Substitutions in a minibinder directed at a Gallaecimonas YecA family protein

The target is a YecA family protein from Gallaecimonas, or possibly one domain of it.

Target sequence: MSHNGQTPHQYVGMARLLASHQVTASPAELHGILTGLVAAGLDMDGKSWLPPLYDLTNNGLAFSQPVKDMLEPLYQQLCQQLVAGEFDFQLLLPPEEEQLEDRIQALCDWAQGFLAGYGVQAAKAKVSEEIKEALEDLAEIANLSTEVEDDQEAAESAFIEVEEYLRVVAMLVFSNLGQRPGQTGRTLH

Starting binder, 67 residues in three helices: DDDDDDDRRARALRDFFEDRMDGRLDSDPDLARALLKLFGGDPERFERFAENRRRMYRRFYDLVFSR

A model of the two together, with the target as the first chain:
Amino acid sequence: MSHNGQTPHQYVGMARLLASHQVTASPAELHGILTGLVAAGLDMDGKSWLPPLYDLTNNGLAFSQPVKDMLEPLYQQLCQQLVAGEFDFQLLLPPEEEQLEDRIQALCDWAQGFLAGYGVQAAKAKVSEEIKEALEDLAEIANLSTEVEDDQEAAESAFIEVEEYLRVVAMLVFSNLGQRPGQTGRTLH
Amino acid sequence: DDDDDDDRRARALRDFFEDRMDGRLDSDPDLARALLKLFGGDPERFERFAENRRRMYRRFYDLVFSR
């Protein structure tokens, strides 16, 4: 039983580090922003992701080195997941032990972040009607209710359905607009 | 060896997407009710999500498996 290389306990540590350095964005929101930038065509040159993230989350100021060190492997992992193209992409979300309401809020944060990163990068891109509708759904997901259904099994299933949809959207947007770093050693044929 | 693992993974992924494309939300009323609540009880928001979701799963399936 494996998730995509992210461990749930790291999320809390990330959130604490961000707060201690006055970055108010949650880890889910930051992951959403990075994913939206990359999916919308940001160059995968290892450095172009920083200025827009500073602007969106840190009033234009560079992050401290500890924050950069935390985010670098997150950026590298999401790029690898998007390039792989076989539904490998995973959102960065609170661990399953957290209250479902907080986990739903993280879905909202992620969707809002994705839209912000997308919007910075894809101002003039023409996209299919289906992608436009998916982005409109992301806007709706940014505003989900955190009042959960009393049936906990059904509520968890609903959370998973939204999470799965966000994964599909991210990968589909990347397939349409993403910049590829040329041939990768991981291309399957 | 690697070819066999790739084939097994591809079949599992195909089954996953086919399940989601074929009306999973239509056939599970508890899930549908819970999703409706997430969308604020608004049937228009829920129906749009359900329809778009089916189309996005179909498009992604076609990207991975049909082409």

The target site is largely helical and strongly acidic, with carboxylates running from E130 to E140, through the loop bearing E149 and D151, and on to E161 and E164. Among them lie nonpolar and aromatic residues, including F87, I104, L144, A158, Y165, V168 and L172. Below, residues numbered up to 67 belong to the binder, and all higher numbers belong to the target.

All structures and binding effects here are computed by a prediction model, and none is measured. Each variant is compared with the parent sequence, the best design up to that point, which carries forward unless replaced.

(1) K37→N + L38→M + R59→K is predicted to bind about as tightly as the parent sequence. In helix 2, M38 keeps leucine's contacts with target I104 and A158 and its backbone hydrogen bond to S145, while also reaching L144, F159 and V162. N37 trades packing along E147–E149 for a hydrogen bond to E149, and K59 preserves the salt bridge to E130.

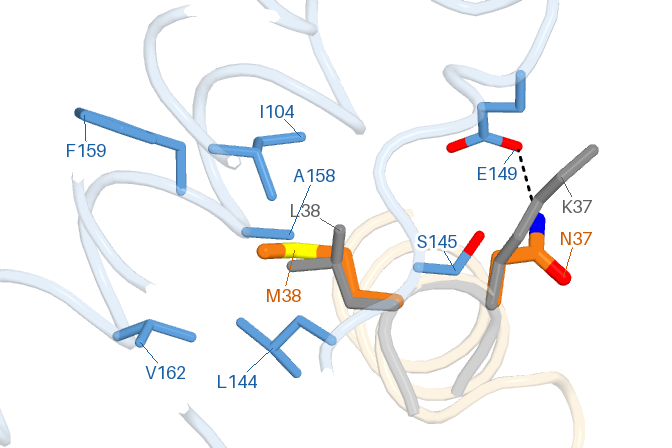
L38→M and K37→N near target I104, L144, E149 and F159, with old side chains in gray, new ones in orange and target residues in blue. Here and below, any dashes link polar atoms that lie close in one sampled model; the text counts only contacts that most of the models share.

(2) F16→I + L38→F + F39→Y + M56→V is expected to be a weaker binder. In helix 1, I16 loses the ring's contact with target F87 and only grazes E164. In helix 3, V56 no longer reaches E130 or L172. F38 adds L144 and F159, and Y39 stays against L144, so the two smaller, β-branched side chains are the likelier cause.

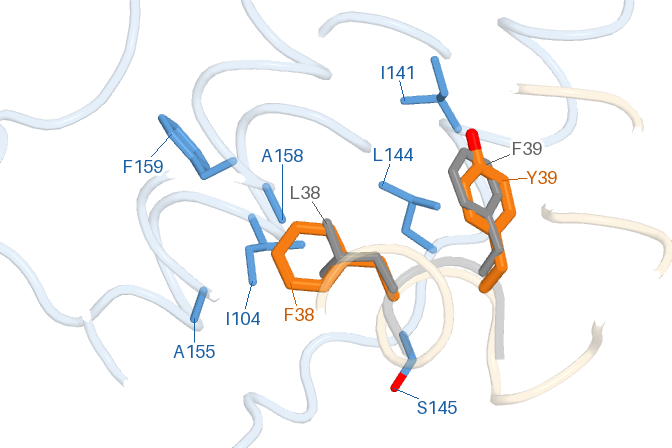
L38→F and F39→Y with target I104, L144, A158 and F159.

(3) A34→M + N52→L + M56→L is inferior by the score. L52 rests against target D137 but cannot hydrogen-bond to it as asparagine does, and L56 loses A134. The longer M34 shifts from E149 toward A155 and A158, while binder R33 and K37 lose contacts with the acidic loop. Extra bulk at position 34 may displace helix 2 from that loop.

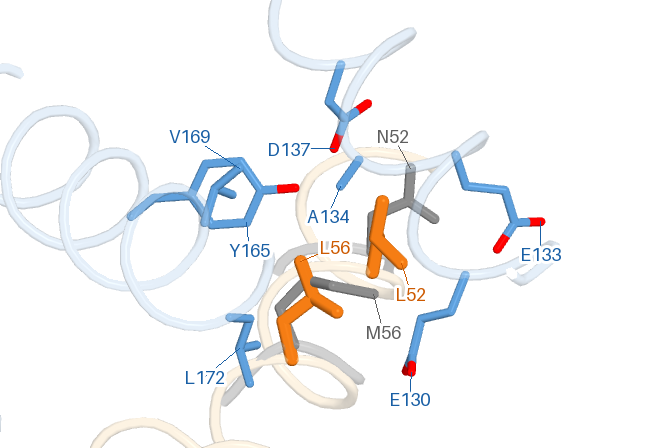
M56→L and N52→L with target E130, A134, D137 and L172.

(4) L13→F + L25→M + K37→R + L38→Q is predicted to bind much more weakly. F13, M25 and R37 reproduce the contacts of the residues they replace. Q38 retains the backbone hydrogen bond to target S145 but gives up packing against I104 and A158. A polar amide is plausibly a poor match for this nonpolar pocket, although the substitution is not tested alone.

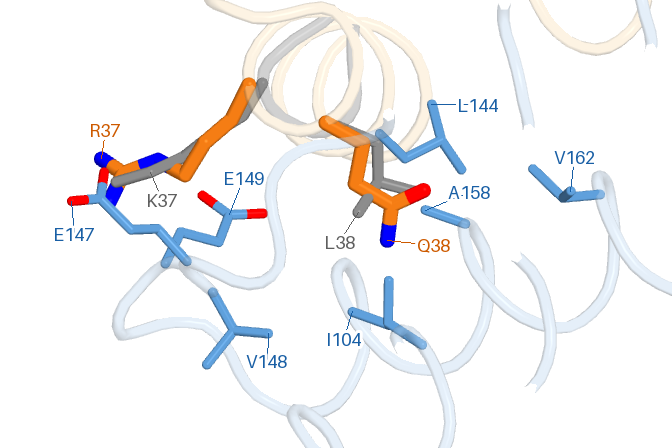
L38→Q and K37→R with target I104, A158 and E147–E149.

(5) For L13→F + R45→G + F49→M + M56→Y, far weaker binding is expected. No reliable binding arrangement emerges, so new contacts cannot be assigned. Glycine necessarily removes the R45 salt bridge to target E140 and can destabilize a helix, while M49 removes a ring that lies against Y165. Any of the substitutions could contribute.

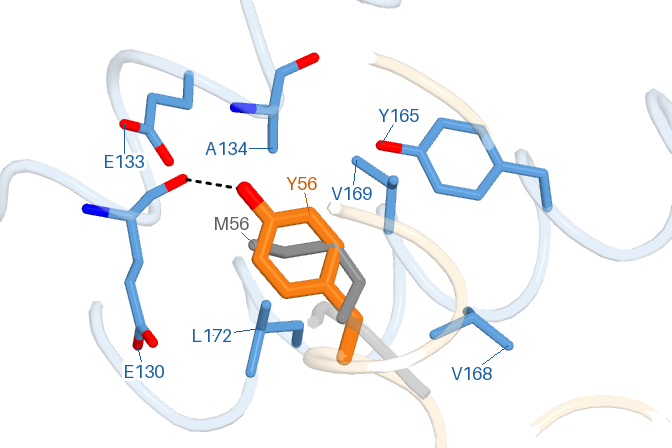
M56→Y with target E130, A134, Y165 and L172.

(6) R9→Y + F17→Y + D30→L leaves predicted binding essentially unchanged. Y17 still lies against target F87 and adds hydrogen bonds to E164 and R167. L30 removes a negative charge close to D151, but Y9 forfeits the salt bridge to E86, and binder F16 loses contact with F87. The gains and losses may cancel.

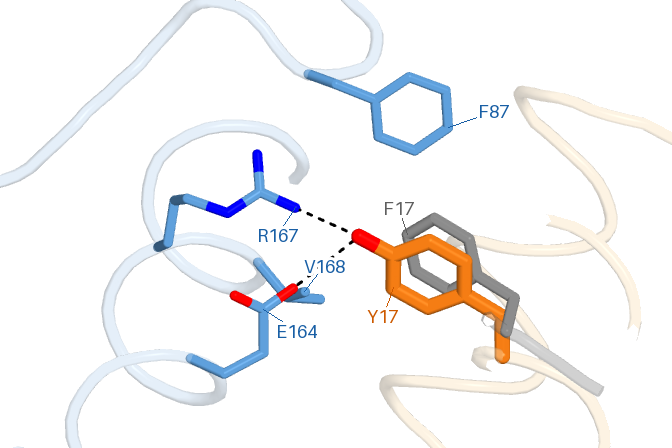
F17→Y with target F87, E164 and R167.

(7) R20→K + R33→H + L38→Y + R59→G is level with the parent sequence by the score. Y38 keeps its pocket contacts, adds target L144 and F159, and hydrogen-bonds to the backbone of A155 and F159, suggesting room for a ring here. K20 pairs with both E161 and E164, and H33 replaces the E149 salt bridge with a hydrogen bond. G59 gives up the E130 salt bridge, which therefore appears dispensable.

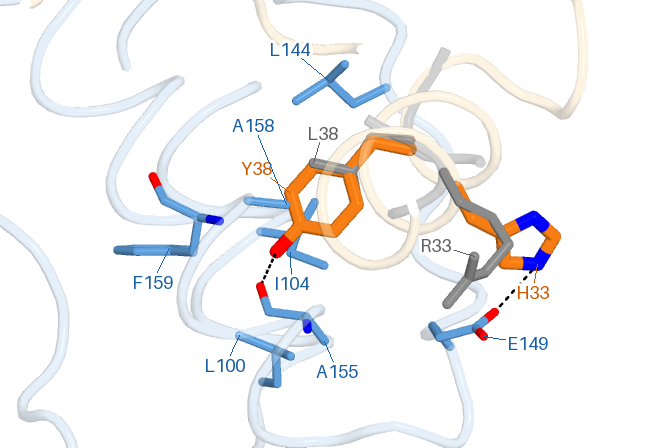
L38→Y and R33→H with target I104, E149, A155 and F159.

(8) With R24→T + L35→Y + F60→Y, no appreciable change in binding is predicted. T24, in the loop after helix 1, loses the salt bridge to target E161, but binder R20 switches to that glutamate from E164, possibly compensating. Y35 keeps E161 and loses A158. Y60 leaves F87 while remaining against V168, M171 and L172.

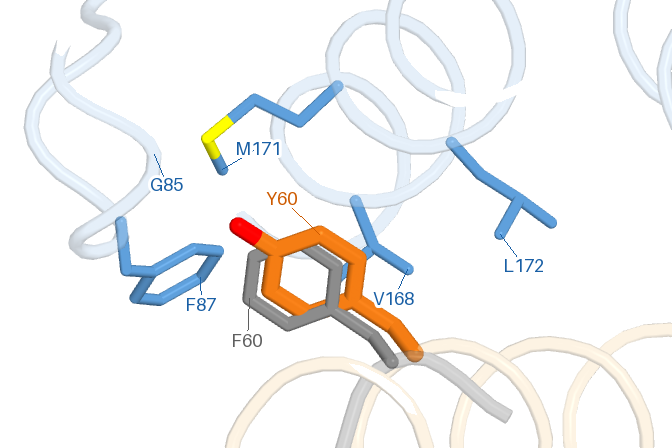
F60→Y with target F87, V168, M171 and L172.

(9) R53→S + R55→H + F60→L is expected to be an equivalent binder. Salt bridges from position 53 to target E161 and from position 55 to E133 both disappear, although S53 still touches Y165. L60 maintains the nonpolar contacts of phenylalanine. Neither these two charge pairs nor a ring at position 60 seems essential.

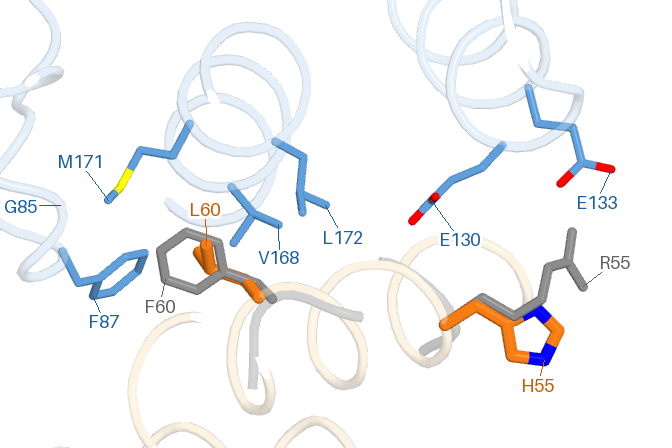
F60→L and R55→H with target F87, E133, V168 and L172.

(10) F16→V + K37→S + M56→Y is markedly inferior by the score. V16 loses target F87 and E164, and S37 is too short to lie along E147–E149. Y56 keeps methionine's contacts and adds hydrogen bonds to E133 and the E130 backbone, yet binder F60 loses V168. As in variant 2, a smaller residue at position 16 accompanies the decline. Placing a hydroxyl at position 56 may also carry a cost.

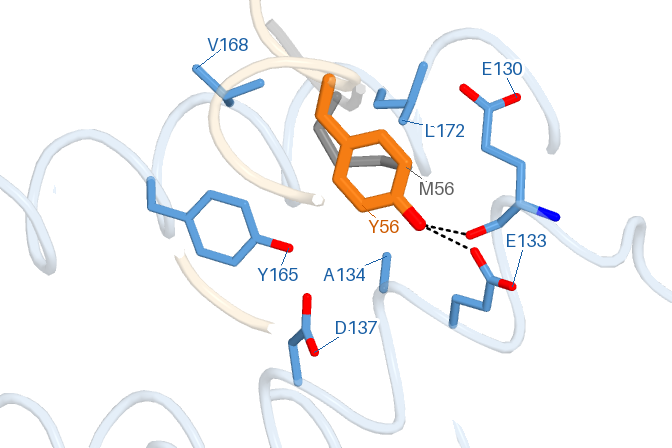
M56→Y with target E130, E133, Y165 and L172.

(11) D30→H + A34→I + R48→Y is expected to be a much weaker binder. H30 turns a repulsion from target D151 into a hydrogen bond, whereas Y48 exchanges the E140 salt bridge for a hydrogen bond to E136. I34 adds A155 and A158, but binder K37 loses E147 and V148, and L38 loses I104. As in variant 3, a larger residue 34 may be pushing its neighbors out of place.

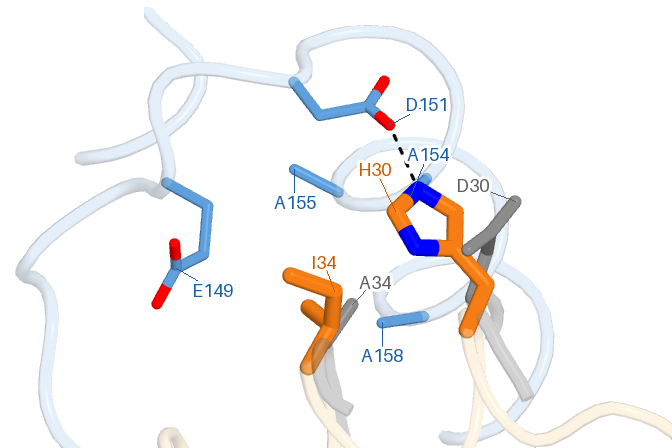
A34→I and D30→H with target E149, D151, A154 and A158.

(12) Much weaker binding is predicted for A34→N + L35→V + F49→L + Y57→D. The model cannot place this binder with confidence, leaving the cause unresolved. In the parent sequence, A34 sits against target E149 and A154, L35 against A158 and E161, F49 against Y165, and Y57 against V168. The variant removes both rings and adds a negative charge facing an acidic surface.

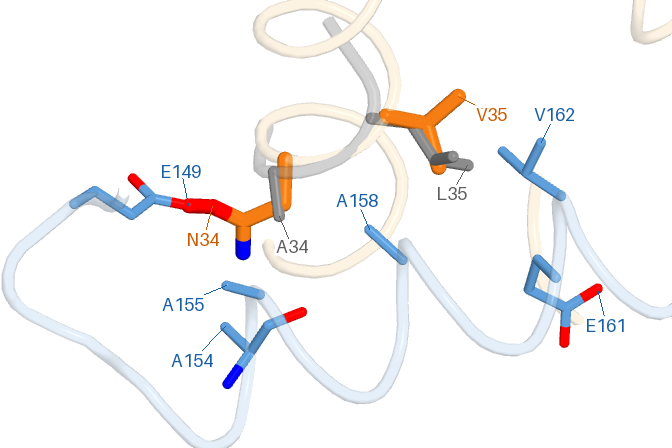
A34→N and L35→V with target E149, A154, A158 and E161.

(13) R33→N + F49→W + R53→Y + M56→L is neither superior nor inferior by the score. W49 keeps target Y165 and adds D137, while Y53 replaces the E161 salt bridge with a hydrogen bond. N33 loses E149, and L56 moves from E130 and A134 toward V168. Since leucine is tolerated here, M56→L alone is unlikely to explain variant 3.

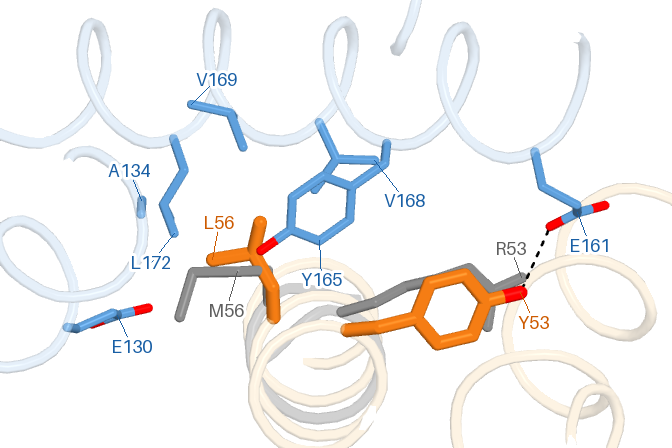
M56→L and R53→Y with target E161, Y165, V168 and L172.

(14) L25→I + N52→R + F60→A is predicted to bind more tightly and becomes the parent sequence. Where asparagine engages only target D137, R52 forms salt bridges to E136 and D137 and lies against E133. A long cationic side chain suits this acidic cluster and is the likeliest source of the gain, though it is not isolated. I25 makes no persistent contact. A60 gives up most of phenylalanine's packing, while binder L63 now reaches S175.

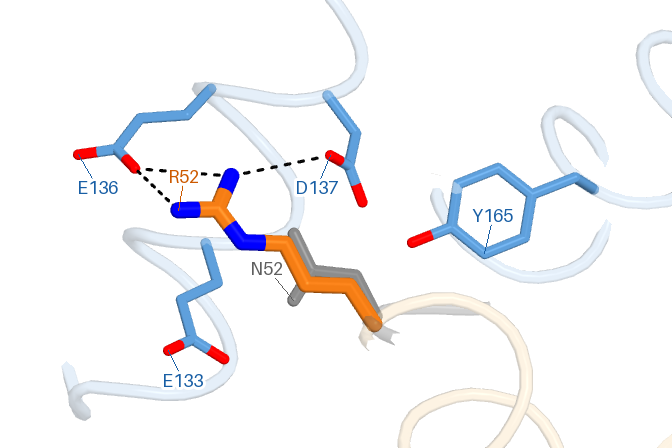
N52→R with target E133, E136 and D137.

(15) Y57→R + R59→H + L63→V is far inferior to the new parent sequence by the score. R57 loses target V168, V63 loses S175, and H59 hydrogen-bonds to E130 but leaves L172. Binder R52 also loses its E136 salt bridge. Because position 59 tolerates even glycine in variant 7, lost packing at positions 57 and 63 is the more plausible cause.

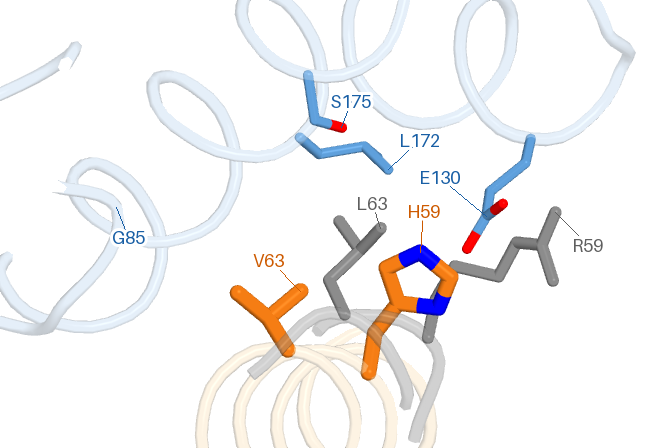
R59→H and L63→V with target E130, L172 and S175.

(16) F16→Y + D26→E + A32→K + R59→L is expected to be a stronger binder and replaces the parent sequence. Y16 preserves ring packing against target F87 and E164, and its hydroxyl adds a hydrogen bond to E164, a plausible source of improvement. L59 stays against E130 and L172 without a salt bridge, and binder R20 gains one to E161. E26 and K32 make no lasting target contact, so any contribution from them is probably indirect.

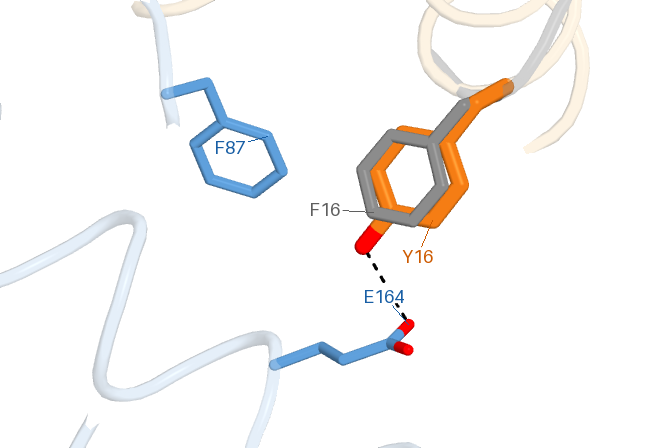
F16→Y with target F87 and E164.

(17) D1→S + L35→V + M56→F is predicted to bind comparably to this parent sequence. F56 matches methionine's contacts with target E130, E133, A134, Y165 and L172, so ring size alone seems not to explain the M56→Y results. V35 keeps A158, which makes it an unlikely sole cause of the decline in variant 12. Position 1 stays off the interface.

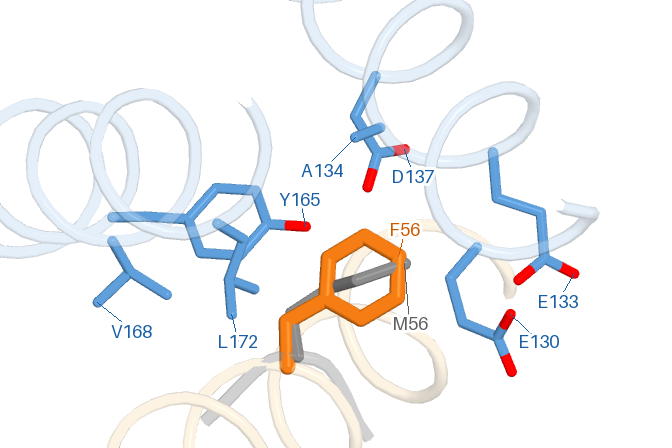
M56→F with target E130, A134, Y165 and L172.

(18) Predicted binding holds steady with D1→S + D30→P + R53→Q. P30 removes the negative charge near target D151 but makes little contact, and S1 makes none that persists. Q53 keeps Y165 and loses the E161 salt bridge, again suggesting that this pair is optional.

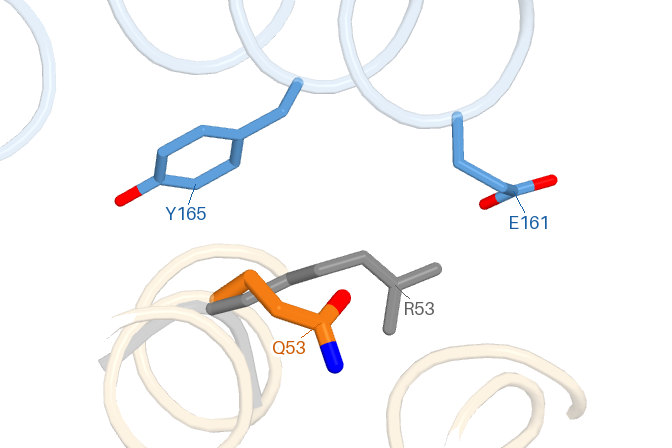
R53→Q with target E161 and Y165.

The best design overall is variant 16, which carries F16→Y + L25→I + D26→E + A32→K + N52→R + R59→L + F60→A relative to the start. It is predicted to bind more tightly than the starting binder, and its interface is modelled with confidence.

Final sequence: DDDDDDDRRARALRDYFEDRMDGRIESDPDLKRALLKLFGGDPERFERFAERRRRMYRLAYDLVFSR

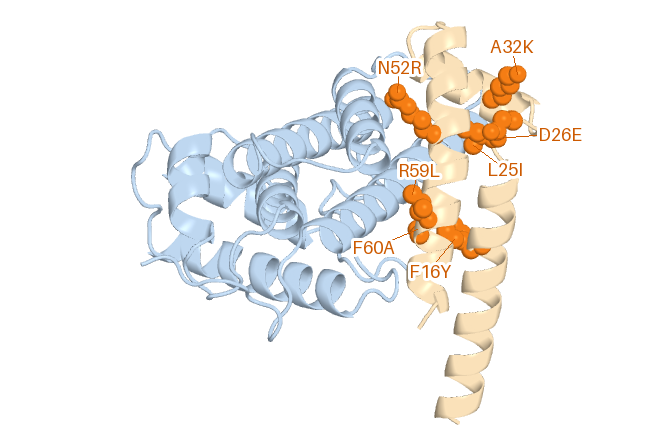
The final complex, with the target in pale blue, the binder in pale orange and side chains that differ from the start as orange spheres.

The predictions favor a binder that combines nonpolar packing with positive charges placed at the target's acidic clusters, although no substitution is tested singly. In helix 1, they favor an aromatic residue at position 16, preferably tyrosine, against target F87 and E164. In helix 2, they favor alanine at 34, facing A154, and a sizeable, mostly nonpolar residue at 38, against I104 and A158. In helix 3, they favor arginine at 52 for E136 and D137, with R45 and R48 retained for E140. Rings at 49 and 57 cover Y165 and V168, methionine or phenylalanine at 56 spans A134, Y165 and L172, and leucine at 63 reaches M171 and S175. Positions 33, 53, 59 and 60 accept varied side chains.

The substitutions to avoid, because they appear only in variants with weaker predicted binding, are phenylalanine at 13, β-branched residues at 16, larger residues at 34, glutamine at 38, nonaromatic residues at 49, valine or tyrosine at 56, and charged residues at 57.